Interface replacements in a nanobody designed against a Corallococcus NAD(P)H-binding protein

The target is an NAD(P)H-binding protein from Corallococcus exiguus, possibly a single domain of it. The site combines a largely hydrophobic helical patch with several neighboring loops.

Target sequence: MMRILVIGAAGNTGRPIAEGLTAEGFTVRTATRDTRPPVTAAEHVRFDWADLSTHRPALEGVDRMYVLAPALVEDPSVLMIPVLERALAGGVRRVVLLSASVVPEEGPGLGKVHHFLRGHVSEWSVLQPSWFMQNFISPVHHHHASLRRDGRLVTATGQGRVGFVDAEDIAAVGVRALADAKSHDTAQVITG

Starting nanobody: EVQLQASGGGFVQPGGSLRLSCAASGATLSNSIMGWFRQAPGKEREFVSAIINLGGTTHYYADSVKGRFTISRDNSKNTVYLQMNSLRAEDTATYYCAWARVTVDGVGPVYWGQGTQVTVSS

The predicted pose of the binder on its target:
Amino acid sequence: MMRILVIGAAGNTGRPIAEGLTAEGFTVRTATRDTRPPVTAAEHVRFDWADLSTHRPALEGVDRMYVLAPALVEDPSVLMIPVLERALAGGVRRVVLLSASVVPEEGPGLGKVHHFLRGHVSEWSVLQPSWFMQNFISPVHHHHASLRRDGRLVTATGQGRVGFVDAEDIAAVGVRALADAKSHDTAQVITG
Amino acid sequence: EVQLQASGGGFVQPGGSLRLSCAASGATLSNSIMGWFRQAPGKEREFVSAIINLGGTTHYYADSVKGRFTISRDNSKNTVYLQMNSLRAEDTATYYCAWARVTVDGVGPVYWGQGTQVTVSS
Repeated sequence: MMRILVIGAAGNTGRPIAEGLTAEGFTVRTATRDTRPPVTAAEHVRFDWADLSTHRPALEGVDRMYVLAPALVEDPSVLMIPVLERALAGGVRRVVLLSASVVPEEGPGLGKVHHFLRGHVSEWSVLQPSWFMQNFISPVHHHHASLRRDGRLVTATGQGRVGFVDAEDIAAVGVRALADAKSHDTAQVITG
Repeated sequence: EVQLQASGGGFVQPGGSLRLSCAASGATLSNSIMGWFRQAPGKEREFVSAIINLGGTTHYYADSVKGRFTISRDNSKNTVYLQMNSLRAEDTATYYCAWARVTVDGVGPVYWGQGTQVTVSS
């Protein structure tokens, strides 16, 4: 049975990815910093990039994984790459990374993780949402930023889309990258 | 609570230079986007420049200031600077700094500083 680990499954992209993979019949293991599962899935574990004791239980028996950086860490590659090396050694064959279009592969931090995937992982994908500058610049975002917390938020249409609306577009691409039989092996800029 | 203190505005002749500063408190520059907007009387507020710190550092400039303005930061002081060279009359505006938390999963609320006036006139 194909087991897919979804790190950050309570987040804006991880939750719909976990739900989409479950709906397609995959064995989904959700991983968050909380011991309570964020959605109905086959399995749940607590996972913290900085807590070594959480890594092996999360990676056990995993075939494919969705990863994103820990928040508020200046250089996430220091935490992420050792875990990814253990995942590959343990049999993980496909890794899908949430990055951003503003993060170059040749750069520090997540760029190093992107570069690592391209060089060391046989089945890889990097999702690069492009909305960060648009959301910062857009007057619509400035008016609606505080509404994101509880609403799973209002589906906005038109210019200046809020991040939560675009998260479902990212999640749809992520589900395909994780589920498709043929690996995508690409970095994909996602424009909502 | 995030608070932003902008300073460095003033009166300058065309072709001159100014350096704006924006010091942040209650916020870090890691996992953030921080930058400058400007608004002239009777005009819409417009983007000028920003630094994004998300898995690395990226600098952005509006086309109208590219090559003349340089954005930089000092993490030890939680401060972002805008070096404005070759100033023109159309650069006259109130300059506002702005900060938002960013993760790969989204952009948080935007916090605004007070404006600082830049006047370019002969």

All structures and binding effects here are computed, and none has been tested experimentally. Numbering is sequential along each chain and follows no antibody scheme. Replacements are always in the nanobody, and each mutant is compared with the parent, meaning the best design so far.

Leu54Gly, in CDR2, is disfavored by the calculation. The leucine rests against target Phe132, and without it the model cannot place the nanobody reliably. Glycine removes a hydrophobic side chain and loosens the backbone, and either could matter.

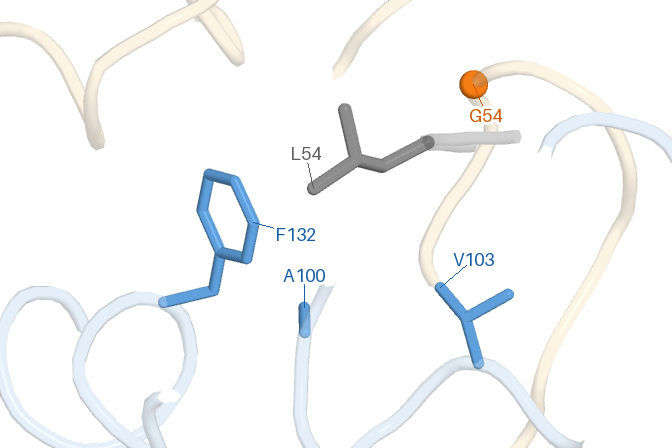
Leu54Gly near target Ala100, Val103 and Phe132, with the old side chain gray, the new one orange and target residues blue. Throughout, dashed lines are the polar contacts of just the one model drawn; the text goes by what most predictions agree on, which may be fewer bonds.

With Leu54Asn+Gly106Lys, predicted binding is weaker, and again no dependable placement emerges. A polar amide may be a poor partner for target Phe132, but the added CDR3 lysine, where glycine only grazed that ring, could also be responsible.

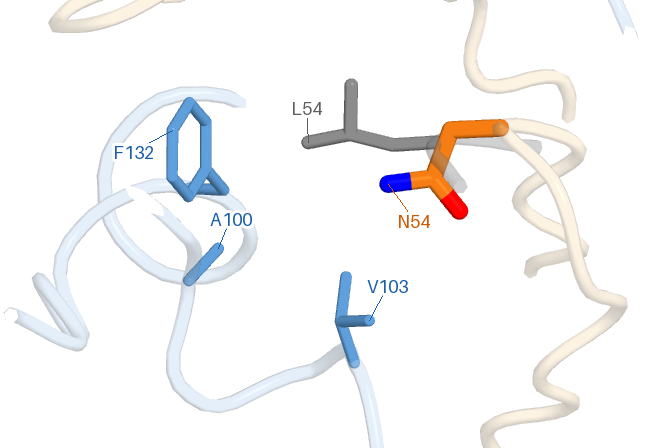
Leu54Asn laid onto the parent's pose, near target Ala100, Val103 and Phe132.

Asn31Ile+Arg101Trp weakens the modelled interaction. Both original residues, in CDR1 and CDR3 respectively, lean on target Leu72. Hydrophobic replacements look reasonable beside a leucine, but the mutant's position is too uncertain to show what goes amiss.

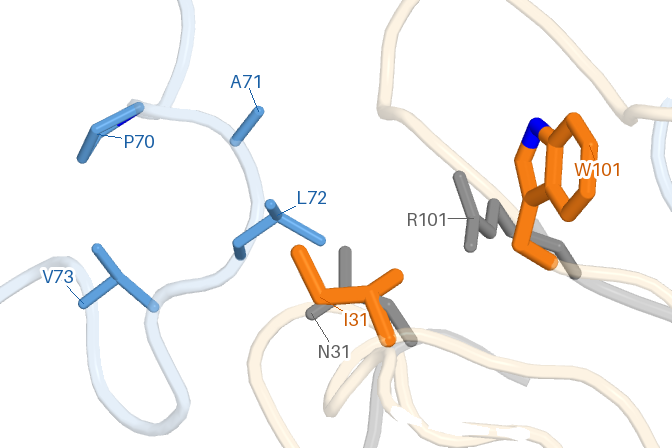
Asn31Ile+Arg101Trp beside target Pro70, Ala71, Leu72 and Val73.

The calculation disfavors Ile33Trp+Val107Leu. In the parent, CDR1 Ile33 meets target Met133 and Phe136, while CDR3 Val107 meets target Phe132 and Asn135. Enlarging both may crowd the helical patch, though no trustworthy arrangement is available to check.

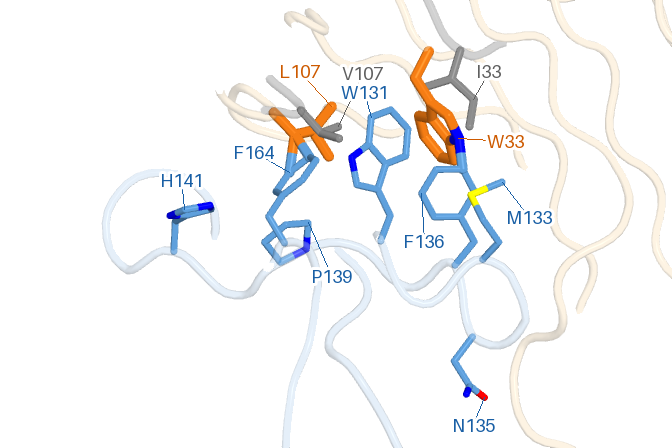
Ile33Trp+Val107Leu near target Trp131, Met133, Asn135 and Phe136.

Val110Arg, in CDR3, gives stronger predicted binding. Arginine keeps the valine's contact with target Phe136 and adds a hydrogen bond to that residue's backbone. A long side chain with a polar tip can do both jobs, which apparently outweighs nanobody Phe37 and Trp112 losing touch with target His142. This mutant becomes the parent.

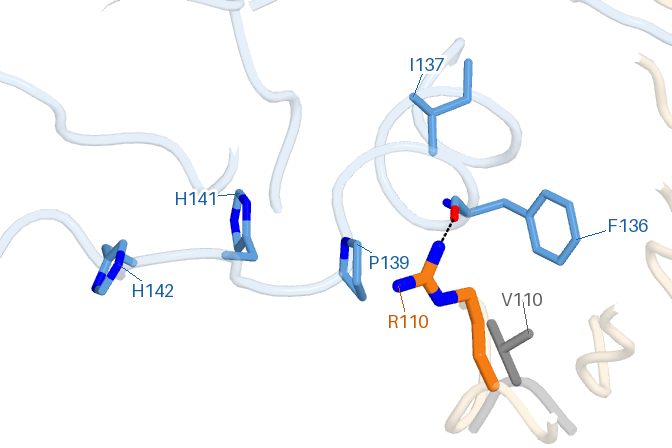
Val110Arg near target Phe136, Ile137 and His142.

Asn31Phe+Ala98Lys is favored by the calculation. Where asparagine reached only target Leu72, the phenyl ring spreads across Leu72, Val73 and Glu74. In CDR3, Lys98 keeps the alanine's contact with target Phe136 and hydrogen bonds to its backbone, while nanobody Arg110 moves over to the backbone of target Asn135. Either replacement could supply the gain, and both are carried forward.

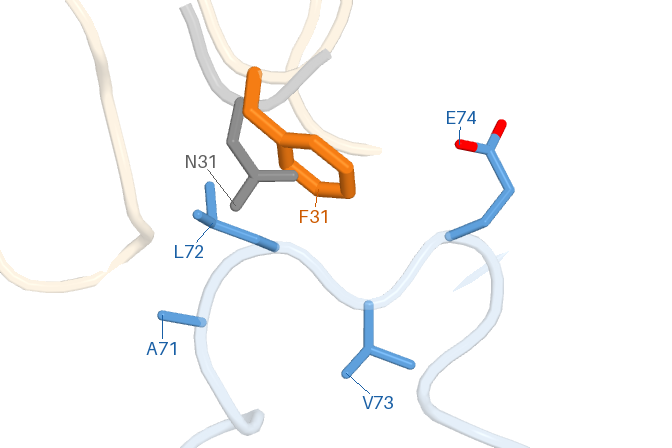
Asn31Phe beside target Ala71, Leu72, Val73 and Glu74.

For Ile52Leu, in CDR2, the modelled interaction gets much weaker. Isoleucine touches target Val102 and Met133, but leucine retains only Val102. The whole nanobody shifts: its Phe47 and Ala50 leave target Met133, and its Phe31 leaves target Leu72, despite new contacts elsewhere. Moving one branch point seems enough to disturb the fit in this parent.

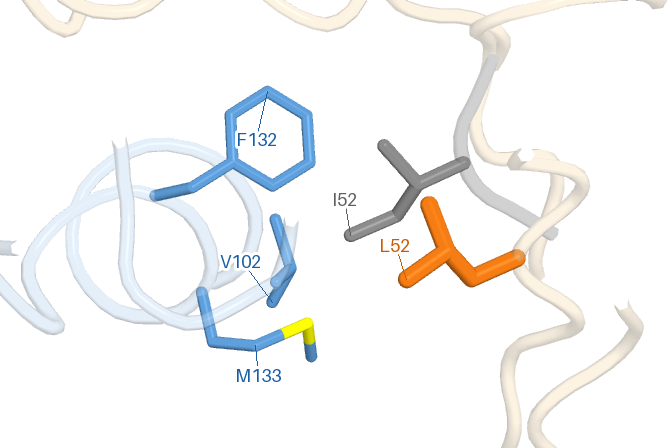
Ile52Leu near target Val102, Phe132 and Met133.

Gly35Ile, in CDR1, is strongly disfavored, and the model finds no convincing way to seat the mutant. The glycine lies just within reach of target Phe136, so there may simply be no room for a branched side chain.

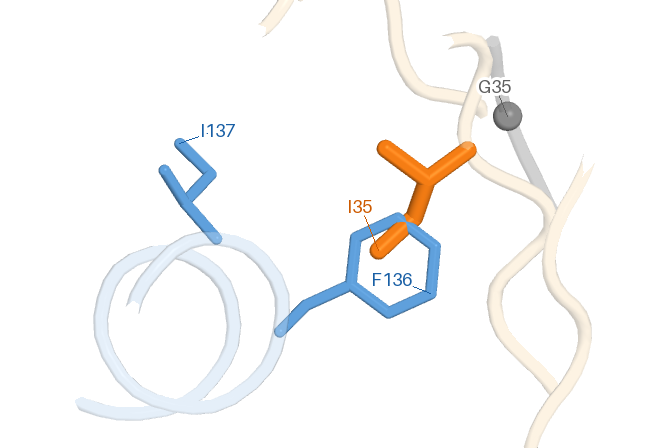
Gly35Ile laid onto the parent's pose, near target Phe136 and Ile137.

Predicted binding is stronger with Met34Thr+Leu54Phe. CDR1 position 34 only skims target Phe136 with either residue. Phe54 keeps the leucine's contact with target Phe132 and extends to target Val103, while nanobody Ile52 also reaches Phe132, although some nearby contacts drop out. The larger hydrophobic surface at 54 is the likelier explanation, but it is not tested alone. The pair enters the parent.

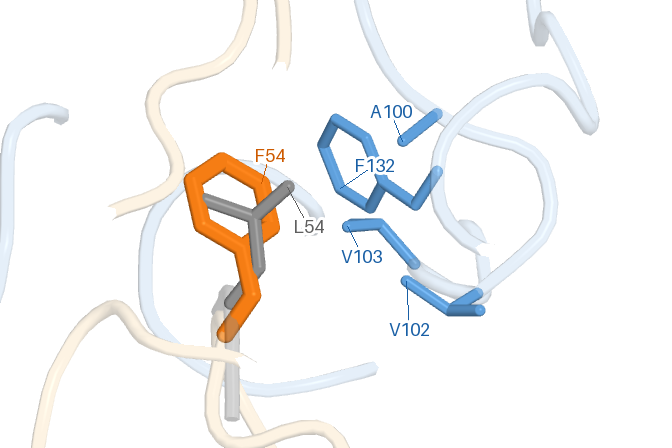
Leu54Phe near target Ala100, Val102, Val103 and Phe132.

Arg101His+Asp105Glu comes out weaker in the model. Histidine still touches target Leu72. Asp105, in CDR3, hydrogen bonds with target Asn12 and Thr13, and glutamate preserves most of that network but loses the bond from its own backbone to Asn12. Nanobody Thr103 and Val104 also let go of target Ala71 and Ser99, respectively. The longer acid may displace the loop, though the histidine could contribute.

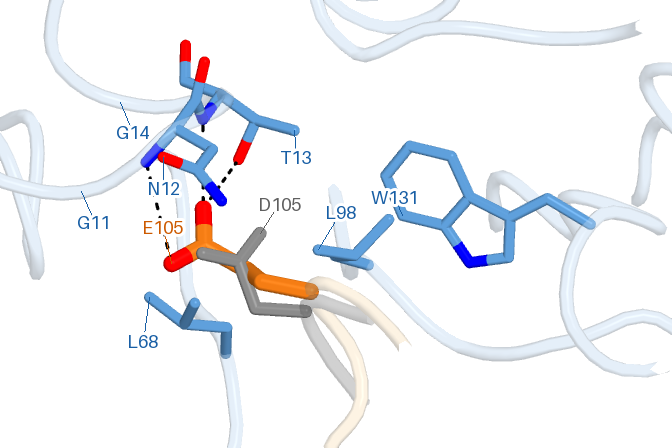
Asp105Glu near target Gly11, Asn12, Thr13 and Leu68.

Phe31Asn+Arg110Val, which restores two starting residues, makes predicted binding much weaker. Asparagine merely brushes target Leu72 and Val73, where the ring had a broad footing. Valine loses the hydrogen bond to target Asn135 and has no consistent partner. Both positions may be too short to engage, and their shares of the loss cannot be separated.

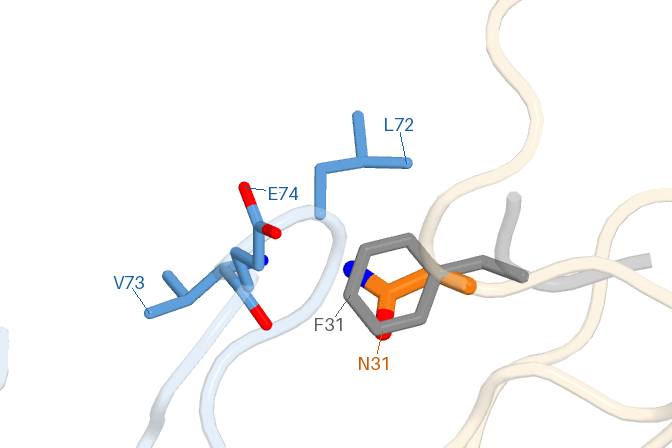
Phe31Asn beside target Leu72, Val73 and Glu74.

Arg110Phe leaves the modelled interaction about the same. The hydrogen bond to the target Asn135 backbone gives way to ring contacts with Asn135 and Phe136. This suggests that reaching the helix matters more than carrying a charge. The parent keeps arginine.

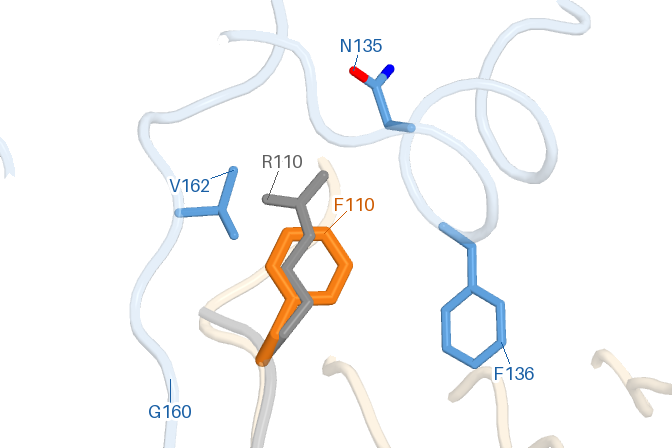
Arg110Phe near target Asn135 and Phe136, with the parent laid onto the mutant's pose.

The calculation favors Ile52Leu+Val104Tyr. In CDR3, valine touches target Leu68, Leu98 and Ser99, whereas tyrosine keeps Ser99 and trades the two leucines for Ala69, Ala100, Val103 and Leu110. Leu52 keeps target Phe132 and exchanges Met133 for Val102, while nanobody Ile33 picks up Met133. Since Ile52Leu alone was strongly disfavored earlier, the tyrosine's wider reach may be driving the gain, but the parent has also acquired Phe54, which could change how leucine fits. Both replacements are kept.

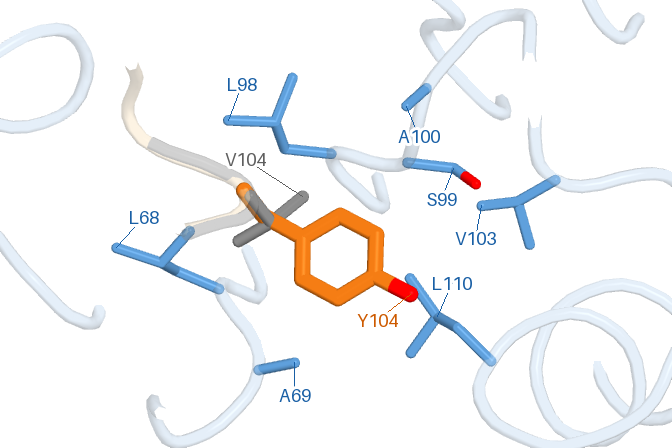
Val104Tyr among target Ala69, Ser99, Ala100, Val103 and Leu110.

With Lys98Pro+Asp105Gln, the modelled interaction gets far weaker. Proline stays against target Phe136 but cannot donate the lysine's hydrogen bond, and nanobody Arg110 swings back there from target Asn135. The neutral glutamine loses the whole network with target Asn12 and Thr13. Two polar anchors disappear together, so neither can take all the blame.

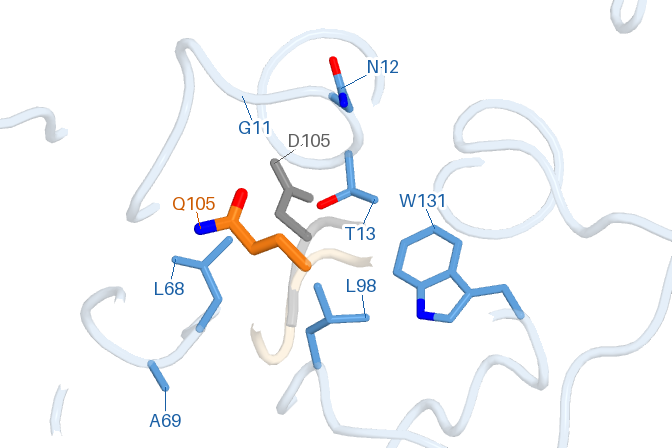
Asp105Gln near target Gly11, Asn12, Thr13 and Leu68.

Val102Ile, in CDR3, makes no appreciable difference to predicted binding. Both side chains lie against target Phe132, and the extra carbon finds no new partner. Valine stays.

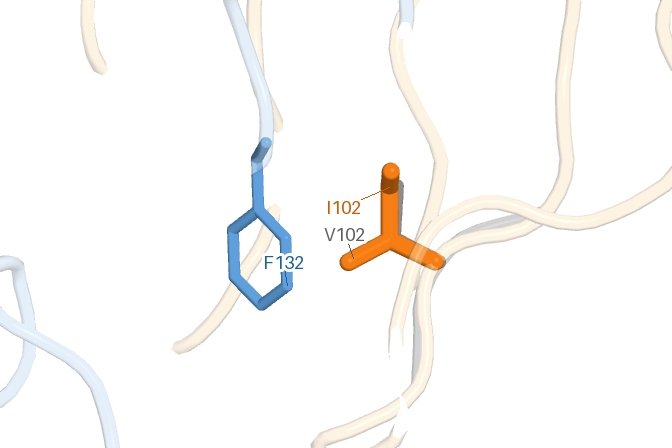
Val102Ile beside target Phe132.

Ala50Val+Lys98Val is heavily disfavored by the calculation. CDR2 Ala50 touches target Met133 and Phe136, yet the larger valine keeps only Met133. Val98 still meets target Phe136 but lacks the hydrogen bond. As with proline at 98, nanobody Arg110 abandons target Asn135 for Phe136, suggesting that lysine lets the two side chains serve separate backbone sites. Crowding at 50 may add to the loss.

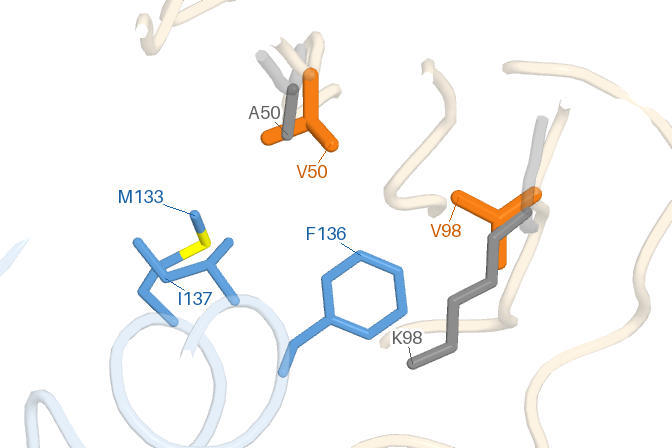
Ala50Val+Lys98Val near target Met133, Phe136 and Ile137.

Asp105Ser sharply weakens predicted binding. The hydrogen bonds to target Asn12 and Thr13 vanish, along with contacts to Gly11 and Leu68, and the nanobody shifts, leaving serine only faintly touching target Trp131. This single replacement isolates the aspartate's importance. Backbone amides at the start of a helix often welcome a carboxylate, which would explain why glutamate retains most of the network while glutamine and serine do not.

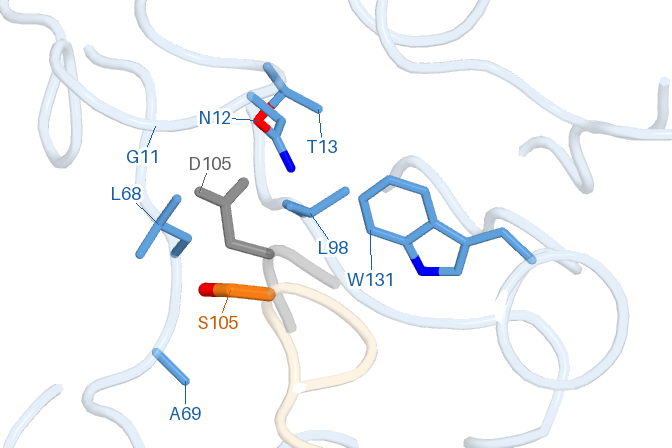
Asp105Ser near target Asn12, Thr13 and Trp131.

Trp99Phe+Thr103Val, both in CDR3, yields a weaker modelled interaction. Either aromatic at 99 has only marginal contact with target Phe136, and valine adds target Leu72 to the threonine's contact with Ala71. These contacts do not explain the decline.

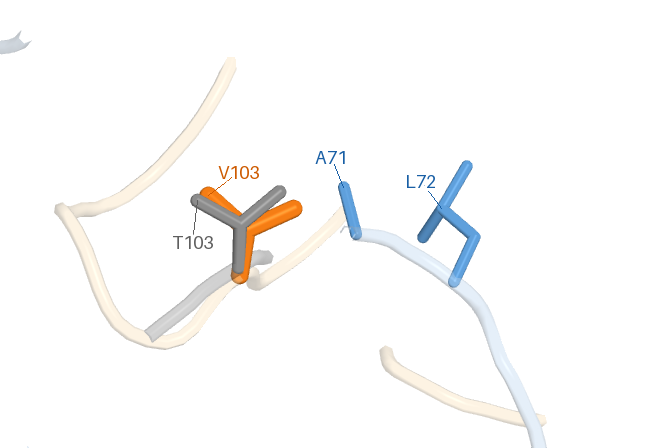
Thr103Val beside target Ala71 and Leu72.

The best design overall carries Asn31Phe+Met34Thr+Ile52Leu+Leu54Phe+Ala98Lys+Val104Tyr+Val110Arg. Its predicted binding is much stronger than the starting nanobody's, and its interface is modelled with confidence.

Final nanobody: EVQLQASGGGFVQPGGSLRLSCAASGATLSFSITGWFRQAPGKEREFVSAILNFGGTTHYYADSVKGRFTISRDNSKNTVYLQMNSLRAEDTATYYCKWARVTYDGVGPRYWGQGTQVTVSS

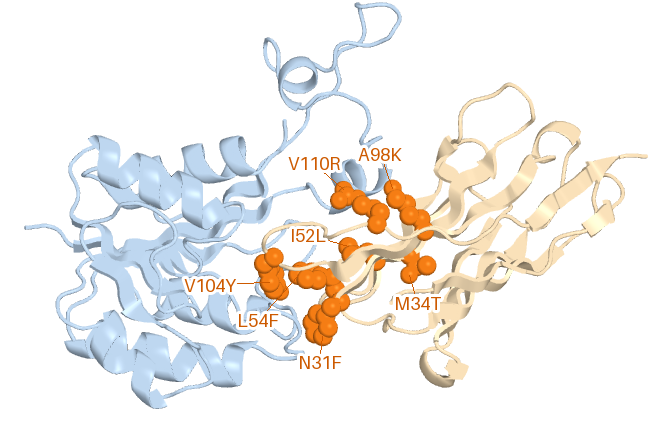
The final complex, with the target pale blue, the nanobody pale orange and side chains that differ from the start as orange spheres.

For this target, the predictions favor hydrophobic cover over its Phe132, Met133, Phe136 and Ile137, supplied by nanobody Ile33, Phe37, Phe47, Ala50, Leu52, Phe54, Tyr60, Val102 and Val107. They also favor aromatics that reach the surrounding loops: nanobody Phe31 along target Leu72 to Glu74, Phe54 against target Val103, and Tyr104 around target Ser99 and Ala100. Each of those aromatics arrived with a second replacement, so its individual value is inferred.

The preferred polar anchors on the nanobody are Asp105, facing target Asn12 and Thr13, and Lys98, facing the target Phe136 backbone. Nanobody position 110 appears to need enough reach to meet the helix, with arginine and phenylalanine doing about equally well.

The calculations argue against losing the carboxylate at nanobody position 105, stripping the hydrophobic side chain from 54, adding bulk at 35, or assuming that leucine and isoleucine are interchangeable at 52. Paired replacements also counsel caution about enlarging 33, 50 or 107, or giving up the hydrogen bond donor at 98.